# Designing a minibinder for a crAss001_48 related protein

The target is the crAss001_48 related protein from Jeotgalibaca porci.

Target sequence: MQLNETIKLMNSDDYQDRFKAEYKQLSIRLQGLERMLYMYEMDKLSFEPKCSQELLASQALSMRTYQAILEERARIENIQLYQVG

Starting binder sequence: GEEARREREEDEERRARVEQRLRPSYGWLKRRLAKLEAAESVSDREARQFAIDGDNFRALYELSRDVLASLPELDRELQELIAEVEAYLARLAQ

Co-folded model of the target and the binder:
């Protein structure tokens, strides 16, 4: 699911749809940040970030923690999360 | 049966997700600790950021404990890093 496709789920009247949208958007953004950090380590990034590699890596760790929390909440609330391939 | 097979597949997928998050987080935090320990001085901002990183890593660890029961070597490594990070932060506070 692409980032722009989460917009419909975010506006759903169904709480579980909105929860899935939150999780999906986080996962897509985290994947992008992970990919950027990988390219940064390989010295293949096509631009120079203004934020330090350490700050960006700290953001990724926070996002991983958030993702894990959402997964635990989904287990407790019996929400079937859609896993991005 | 089929139900048992499905349950094994789900457990394996959950274990894979947990490892996928924890192993890079462990590697990065361990390297960060080593850099901070080698530094001649650490600013208040750097120390606060590292404390936040330690808290996030501990939370990630605690959320994963049920899976880590089946990965005792990884569990031990993670606990050791948490202890090292907390010891370092305690030294900074003195």
């Amino acid at each position: 699911m692409q980032l722009n496709e989460t917009i419909k789920l975010m506006n759903s009247d169904d709480y579980q749809d909105r929860f899935k949208a939150e999780y999906k958007q986080l996962s897509i953004r985290l994947q992008g940040l992970e990919r950027m950090l990988y390219m940064y380590e390989m010295d293949k990034l096509s631009f120079e970030p203004k934020c330090s590699q350490e700050l960006l890596a700290s953001q990724a760790l926070s996002m991983r923690t958030y993702q894990a929390i959402l997964e635990e909440r989904a287990r407790i609330e019996n929400i079937q999360l859609y896993q991005v391939g | 049966g089929e139900e048992a097979r499905r349950e094994r597949e789900e457990d394996e997928e959950r274990r894979a997700r947990v490892e996928q998050r924890l192993r890079p987080s462990y590697g990065w935090l361990k390297r960060r600790l080593a850099k901070l320990e080698a530094a001649e001085s650490v600013s208040d901002r750097e120390a606060r950021q590292f404390a936040i990183d330690g808290d996030n890593f501990r939370a990630l660890y605690e959320l994963s404990r049920d899976v880590l029961a089946s990965l005792p070597e990884l569990d031990r490594e993670l606990q050791e890093l948490i202890a090292e990070v907390e010891a370092y932060l305690a030294r900074l506070a003195q």

The structures and outcomes described here are computed predictions, plausible but not verified by experiment.

## Where the binder's second helix meets the target

Problem: How does the binder variant L60I/D66N compare in predicted affinity with the baseline, the best design so far, which at this point is the starting binder?

Solution: It is predicted to match the baseline closely, and neither swap is kept. On the binder's second helix, Leu60 rests against target Arg64. Isoleucine, similar in size and equally hydrophobic, keeps that contact and also reaches target Thr65. Binder position 66 makes no lasting contact with the target as either Asp or Asn.

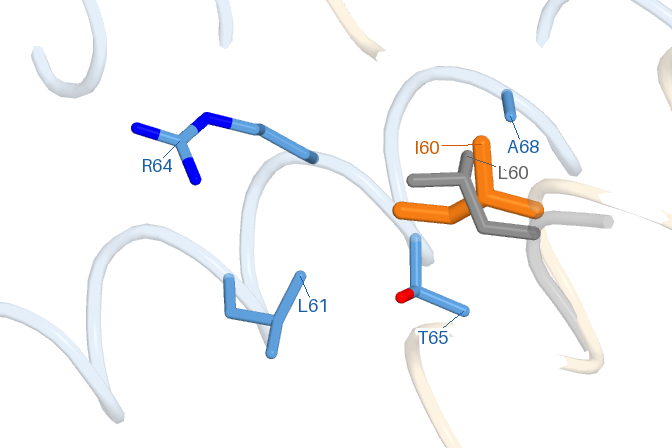
L60I, with the old side chain in gray, the new one in orange, and target Leu61, Arg64, Thr65 and Ala68 in blue. The close-ups each come from a single predicted structure, whose polar contacts are dashed; the text goes by what most predictions agree on, which may be fewer bonds.

Problem: Is L63H a good idea or a bad idea for predicted binding?

Solution: A bad idea; predicted binding drops, and the baseline stands. Binder Leu63, a turn further along the second helix, lies against target Ala68, Ile69 and Glu72. Histidine retains only the contact with Ile69. Its flat, polar ring probably covers this largely nonpolar patch less well than leucine does.

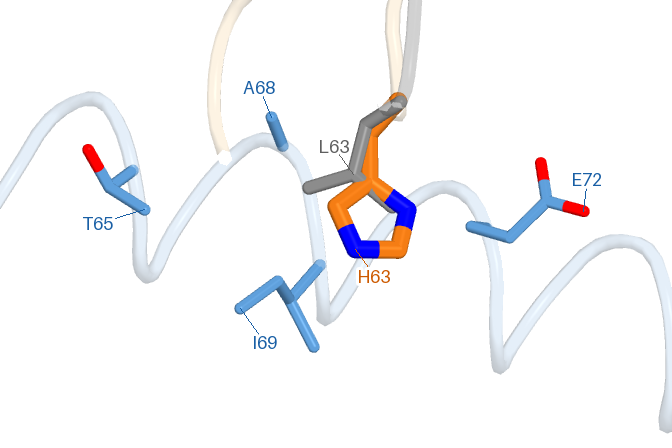
L63H beside target Thr65, Ala68, Ile69 and Glu72.

Problem: D53T/L60Y and the baseline are predicted to bind about equally. True or false?

Solution: False; the variant is predicted to bind far worse and is discarded. In the baseline's second helix, Asp53 hydrogen-bonds to target Ser58 and Leu60 leans on target Arg64. The variant cannot be placed reliably on the target, so its contacts are unknown. Tyrosine may be too bulky, or threonine may forfeit the hydrogen bond, but the effects cannot be separated.

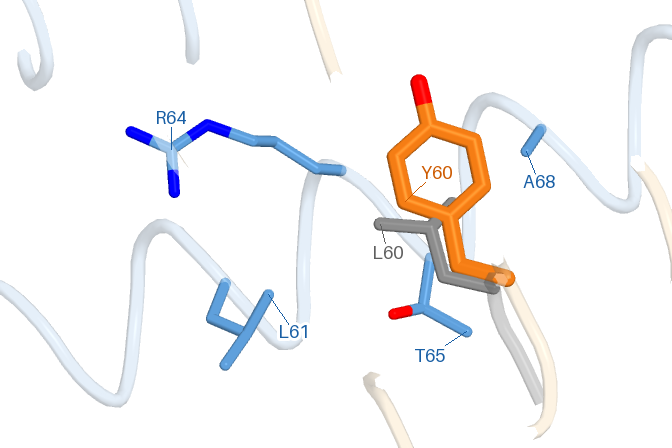
L60Y beside target Leu61, Arg64, Thr65 and Ala68.

Problem: Should A59L be avoided?

Solution: No, it boosts predicted binding, and this variant becomes the baseline. Binder Ala59, on the second helix, only grazes target Thr65. Leucine extends far enough to pack against both Thr65 and target Ile69, while binder Pro24 gains a contact with target Arg64. The likely benefit is that the longer side chain buries nonpolar surface that alanine leaves uncovered.

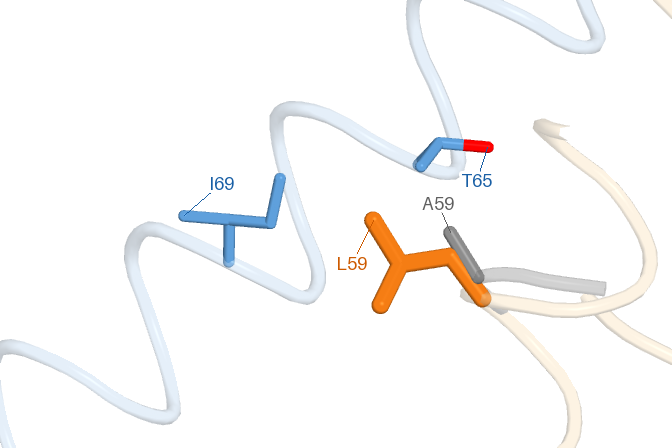
A59L beside target Thr65 and Ile69.

## The face formed by the first and second helices

Problem: How does the predicted affinity of S25Y/D53T compare with that of the baseline?

Solution: It is predicted to fall short, so neither swap is kept. Binder Ser25, on the first helix, hydrogen-bonds to target Arg64. Tyrosine instead presses against target Glu34, Ala60, Leu61 and Arg64, with hydrogen bonds to Glu34 and the Ala60 backbone. Binder Asp53 bonds to target Ser58 and touches Leu61, whereas Thr53 hardly reaches either.

The neighbours shift too. Binder Arg17 loses its salt bridge to target Glu71, binder Pro24 leaves target Arg64, and binder Arg21 leaves target Ala68 and sits near the like charge of Arg64. These costs may outweigh the new contacts, although neither swap can be blamed alone.

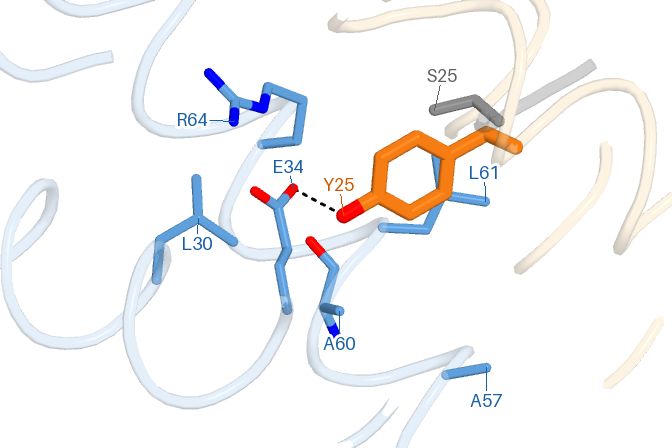
S25Y beside target Leu30, Glu34, Ala57, Ala60, Leu61 and Arg64.

Problem: L59S/L63H: good idea or bad idea for modelled binding?

Solution: Bad idea; modelled binding drops, and both leucines stay. Binder Ser59 merely skims target Thr65 and Ile69, which Leu59 covers. Binder His63 keeps contact with target Ile69 and Glu72 and adds a hydrogen bond to Glu72, but gives up Ala68. Elsewhere, binder Gln49 gains a hydrogen bond to target Ser58, and binder Arg31 loses a salt bridge to target Glu41. The added hydrogen bonds apparently do not repay these losses.

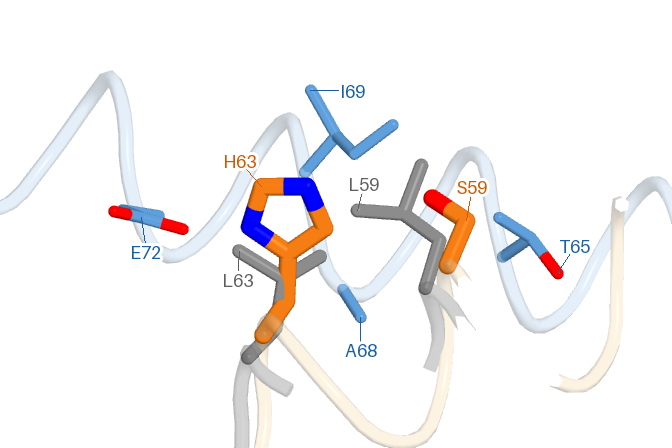
L59S and L63H beside target Thr65, Ala68, Ile69 and Glu72.

Problem: S25R/L59F is expected to bind about as well as the baseline. True or false?

Solution: False; it is expected to bind far worse and is set aside. The baseline has binder Ser25 bonded to target Arg64 and binder Leu59 against target Thr65 and Ile69. No trustworthy arrangement of the complex emerges for the variant. An arginine could be repelled by target Arg64, and a rigid phenylalanine ring could fit poorly, but both explanations are conjecture.

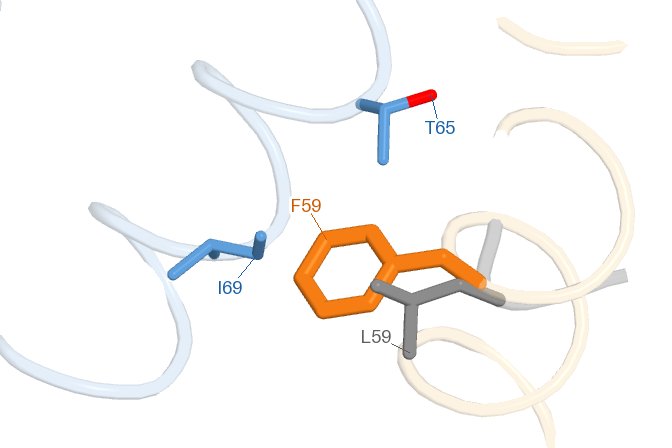
L59F, with the variant overlaid on the earlier design's pose, beside target Thr65 and Ile69.

Problem: Should R14Y/W28Y be avoided?

Solution: No, it boosts computed binding, and both first-helix swaps join A59L in the baseline. Binder Arg14 has no stable contact in the preceding baseline, and Tyr14 lightly brushes target Glu71 and Tyr82. Binder Trp28 rests only on target Ala57, while Tyr28 lies across Ala57, Ser58 and Leu61. Binder Gln49 also gains a hydrogen bond to target Ser58.

The smaller ring may sit better on this target helix. However, Trp28 reaches the same residues in the starting design, and neither swap is tried alone, so the credit belongs to the pair.

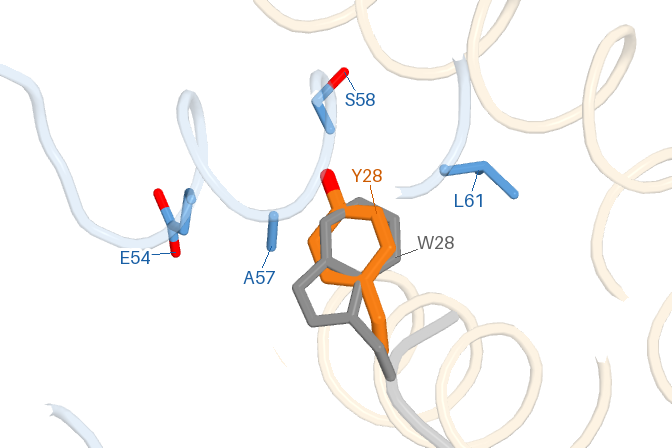
W28Y beside target Glu54, Ala57, Ser58 and Leu61.

## The contact face and the binder residues around it

Problem: How does L81V compare with the baseline in modelled affinity?

Solution: The two are modelled as closely matched, and Leu81 stays. This position is on the binder's third helix, where neither leucine nor the smaller valine engages the target. Binder Phe57 picks up a contact with target Leu61, without evident benefit.

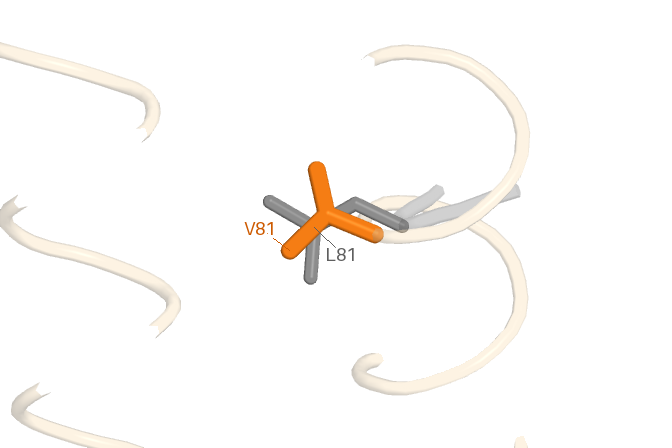
L81V, with no target residue near enough to be drawn.

Problem: Is R21N a good idea or a bad idea for predicted binding?

Solution: Neither, really. Predicted binding holds steady, and the baseline is unchanged. On the binder's first helix, Arg21 lies against target Arg64 and Ala68, hydrogen-bonds to Gln67 and forms a salt bridge with Glu71. Asparagine keeps only the Arg64 and Gln67 contacts. Either the salt bridge adds little, or new packing compensates: binder Glu10 now meets target Tyr82, and binder Phe57 meets target Leu61.

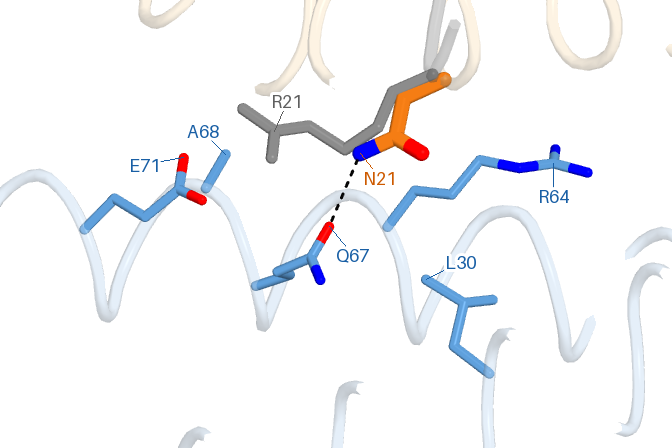
R21N beside target Leu30, Arg64, Gln67, Ala68 and Glu71.

Problem: N56T and the baseline are predicted to bind about equally. True or false?

Solution: True, the predictions are about equal, and Asn56 stays. This second-helix residue touches target Leu61, hydrogen-bonds to Ser62 and has a backbone hydrogen bond with Thr65. Threonine loses those bonds but nestles against Leu61 and Thr65. Binder Leu60 also gains target Thr65, while binder Leu59 loses target Ile69. The exchange of polar contacts for packing appears roughly even.

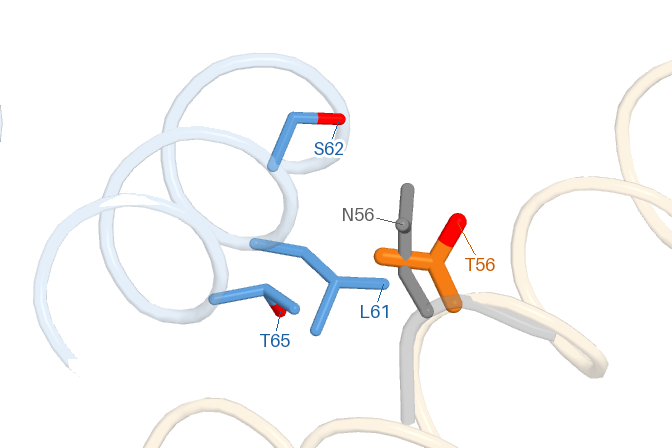
N56T beside target Leu61, Ser62 and Thr65.

Problem: Should Q20H be avoided?

Solution: Not necessarily; it is predicted to be neutral, though it is not carried forward. Neither glutamine nor histidine at this first-helix position holds a contact with the target. The hydrogen bond from binder Gln49 to target Ser58 disappears, which suggests that it contributes little.

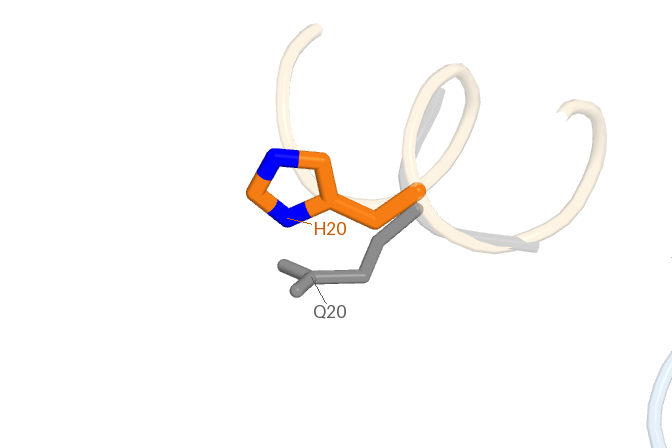
Q20H, with no target residue near enough to be drawn.

Problem: How does R32K/L63N compare with the baseline in computed affinity?

Solution: Its computed affinity falls short, and the baseline stands. Binder Arg32, on the first helix, lies against target Glu54 and forms a salt bridge with it. Lysine keeps the charge but scarcely makes contact. Binder Asn63 likewise only brushes target Ala68, Ile69 and Glu72, where leucine packs, and binder Leu59 loses Ile69 too. Either swap could be responsible, though the result agrees with the earlier signs that position 63 prefers a nonpolar residue.

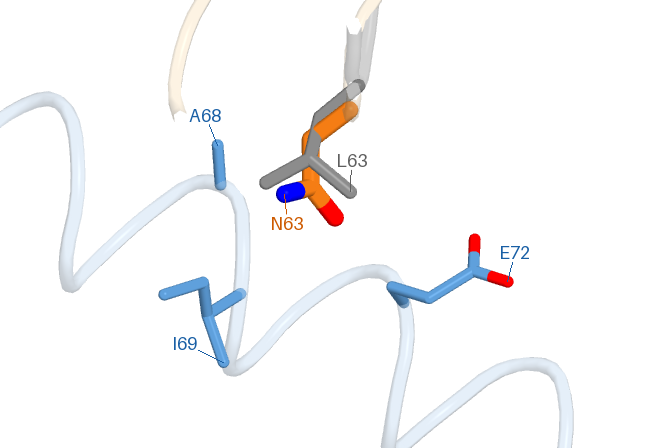
L63N beside target Ala68, Ile69 and Glu72.

Problem: R21D: good idea or bad idea for expected binding?

Solution: Bad idea; binding is expected to drop, so Arg21 stays. Aspartate makes only a backbone hydrogen bond with target Arg64, giving up arginine's packing and its links to target Gln67 and Glu71. Binder Tyr28 also loses target Leu61. Since the similarly sized asparagine is tolerated without a salt bridge, the likelier causes are the missing Gln67 bond and a negative charge near Glu71.

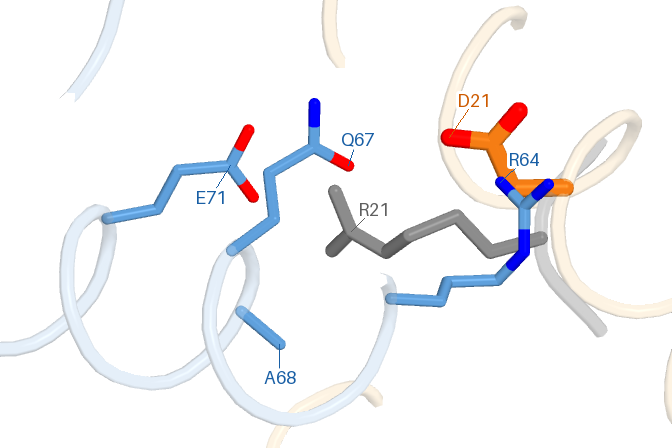
R21D beside target Arg64, Gln67, Ala68 and Glu71.

Problem: N56T/L78A is modelled to bind about as well as the baseline. True or false?

Solution: True, modelled binding is about equal, and neither swap is kept. Binder Thr56 again gives up asparagine's hydrogen bonds and sits against target Leu61 and Thr65, with the same shifts at binder Leu59 and Leu60. Position 78, on the binder's third helix, has no persistent target contact as leucine or alanine.

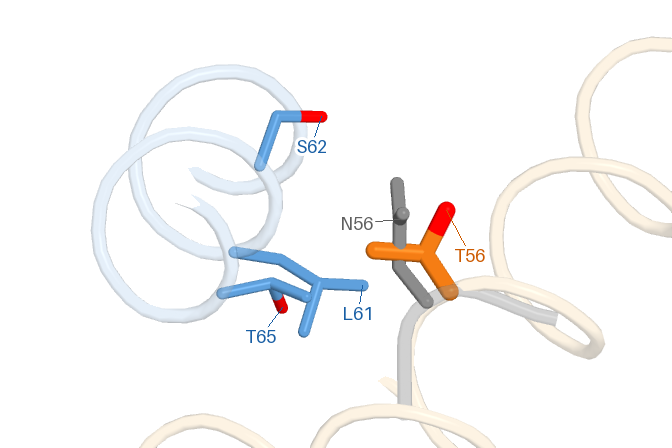
N56T in the N56T/L78A variant, beside target Leu61, Ser62 and Thr65.

## The first helix near target Tyr82

Problem: Should E10A/R21N be avoided?

Solution: Not necessarily; the predicted effect is neutral, and the baseline is unchanged. Binder Glu10 just grazes target Val84, and Ala10 just grazes target Tyr82. Binder Asn21 again keeps target Arg64 and Gln67 while losing Ala68 and Glu71. Neighbours may compensate, as binder Tyr14 settles against target Glu71 and Tyr82 and binder Arg17 hydrogen-bonds to target Gln67.

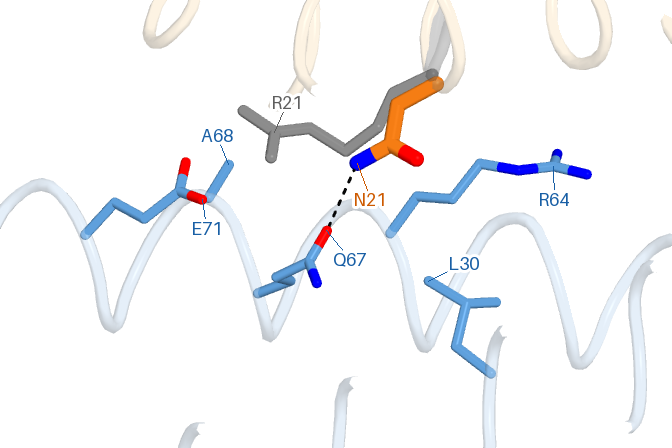
R21N in the E10A/R21N variant, beside target Leu30, Arg64, Gln67, Ala68 and Glu71.

Problem: How does E13R compare with the baseline in predicted affinity?

Solution: It is predicted to match closely and is not adopted. The swap reverses a charge on the binder's first helix, but neither Glu13 nor Arg13 has a regular partner on the target, which probably explains the indifference.

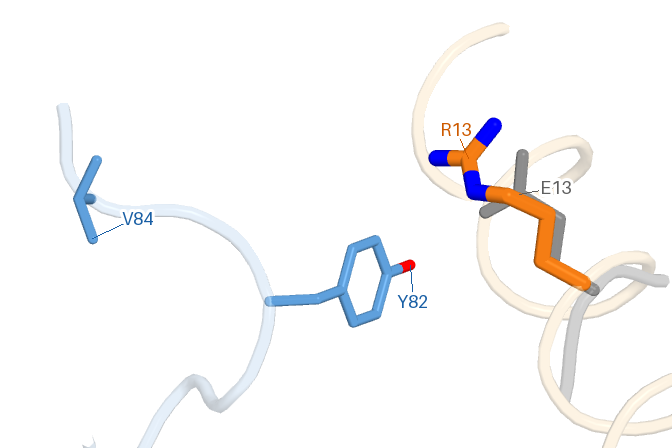
E13R with target Tyr82 and Val84.

## The whole interface

The best design overall is R14Y/W28Y/A59L. It is predicted to bind far better than the starting binder, and its interface is modelled with confidence.

Final binder sequence: GEEARREREEDEEYRARVEQRLRPSYGYLKRRLAKLEAAESVSDREARQFAIDGDNFRLLYELSRDVLASLPELDRELQELIAEVEAYLARLAQ

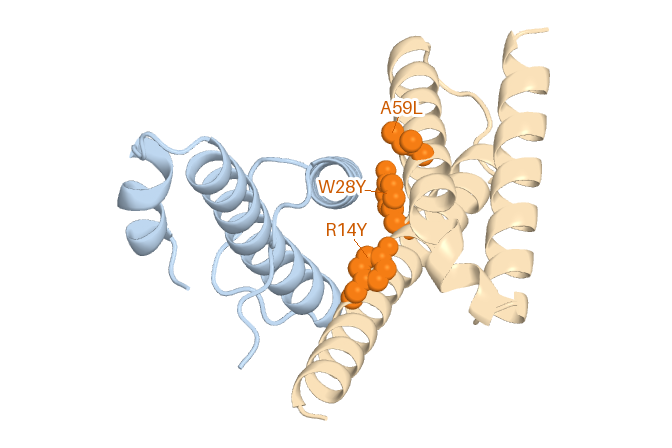
The final complex, with the target in pale blue, the binder in pale orange and the R14Y/W28Y/A59L side chains as orange spheres.

On the binder's second helix, the predictions favor medium-sized aliphatic side chains: Leu59 against target Thr65 and Ile69, Leu63 against target Ala68, Ile69 and Glu72, and leucine or isoleucine at position 60 against target Arg64. Positions 59 and 63 have the clearest support, because each is also changed alone. Beside them, binder Asp53 hydrogen-bonds to target Ser58, and position 56 accepts asparagine or threonine.

On the first helix, they favor Tyr28 across target Ala57, Ser58 and Leu61, together with binder Tyr14 at the rim. Position 21 suits a residue that can hydrogen-bond to target Gln67, either arginine or asparagine. The best design also holds Pro24 and the small Ser25 against target Arg64, and meets the target's acids with positive charges: binder Arg17 and Arg21 at Glu71, and binder Arg32 and Lys35 at Glu54.

The predictions argue against polar residues at binder position 63 and aspartate at 21. With less certainty, because these swaps appear only in pairs, they also disfavor large residues at 25, lysine at 32, threonine at 53, serine at 59 and aromatic rings at 59 or 60.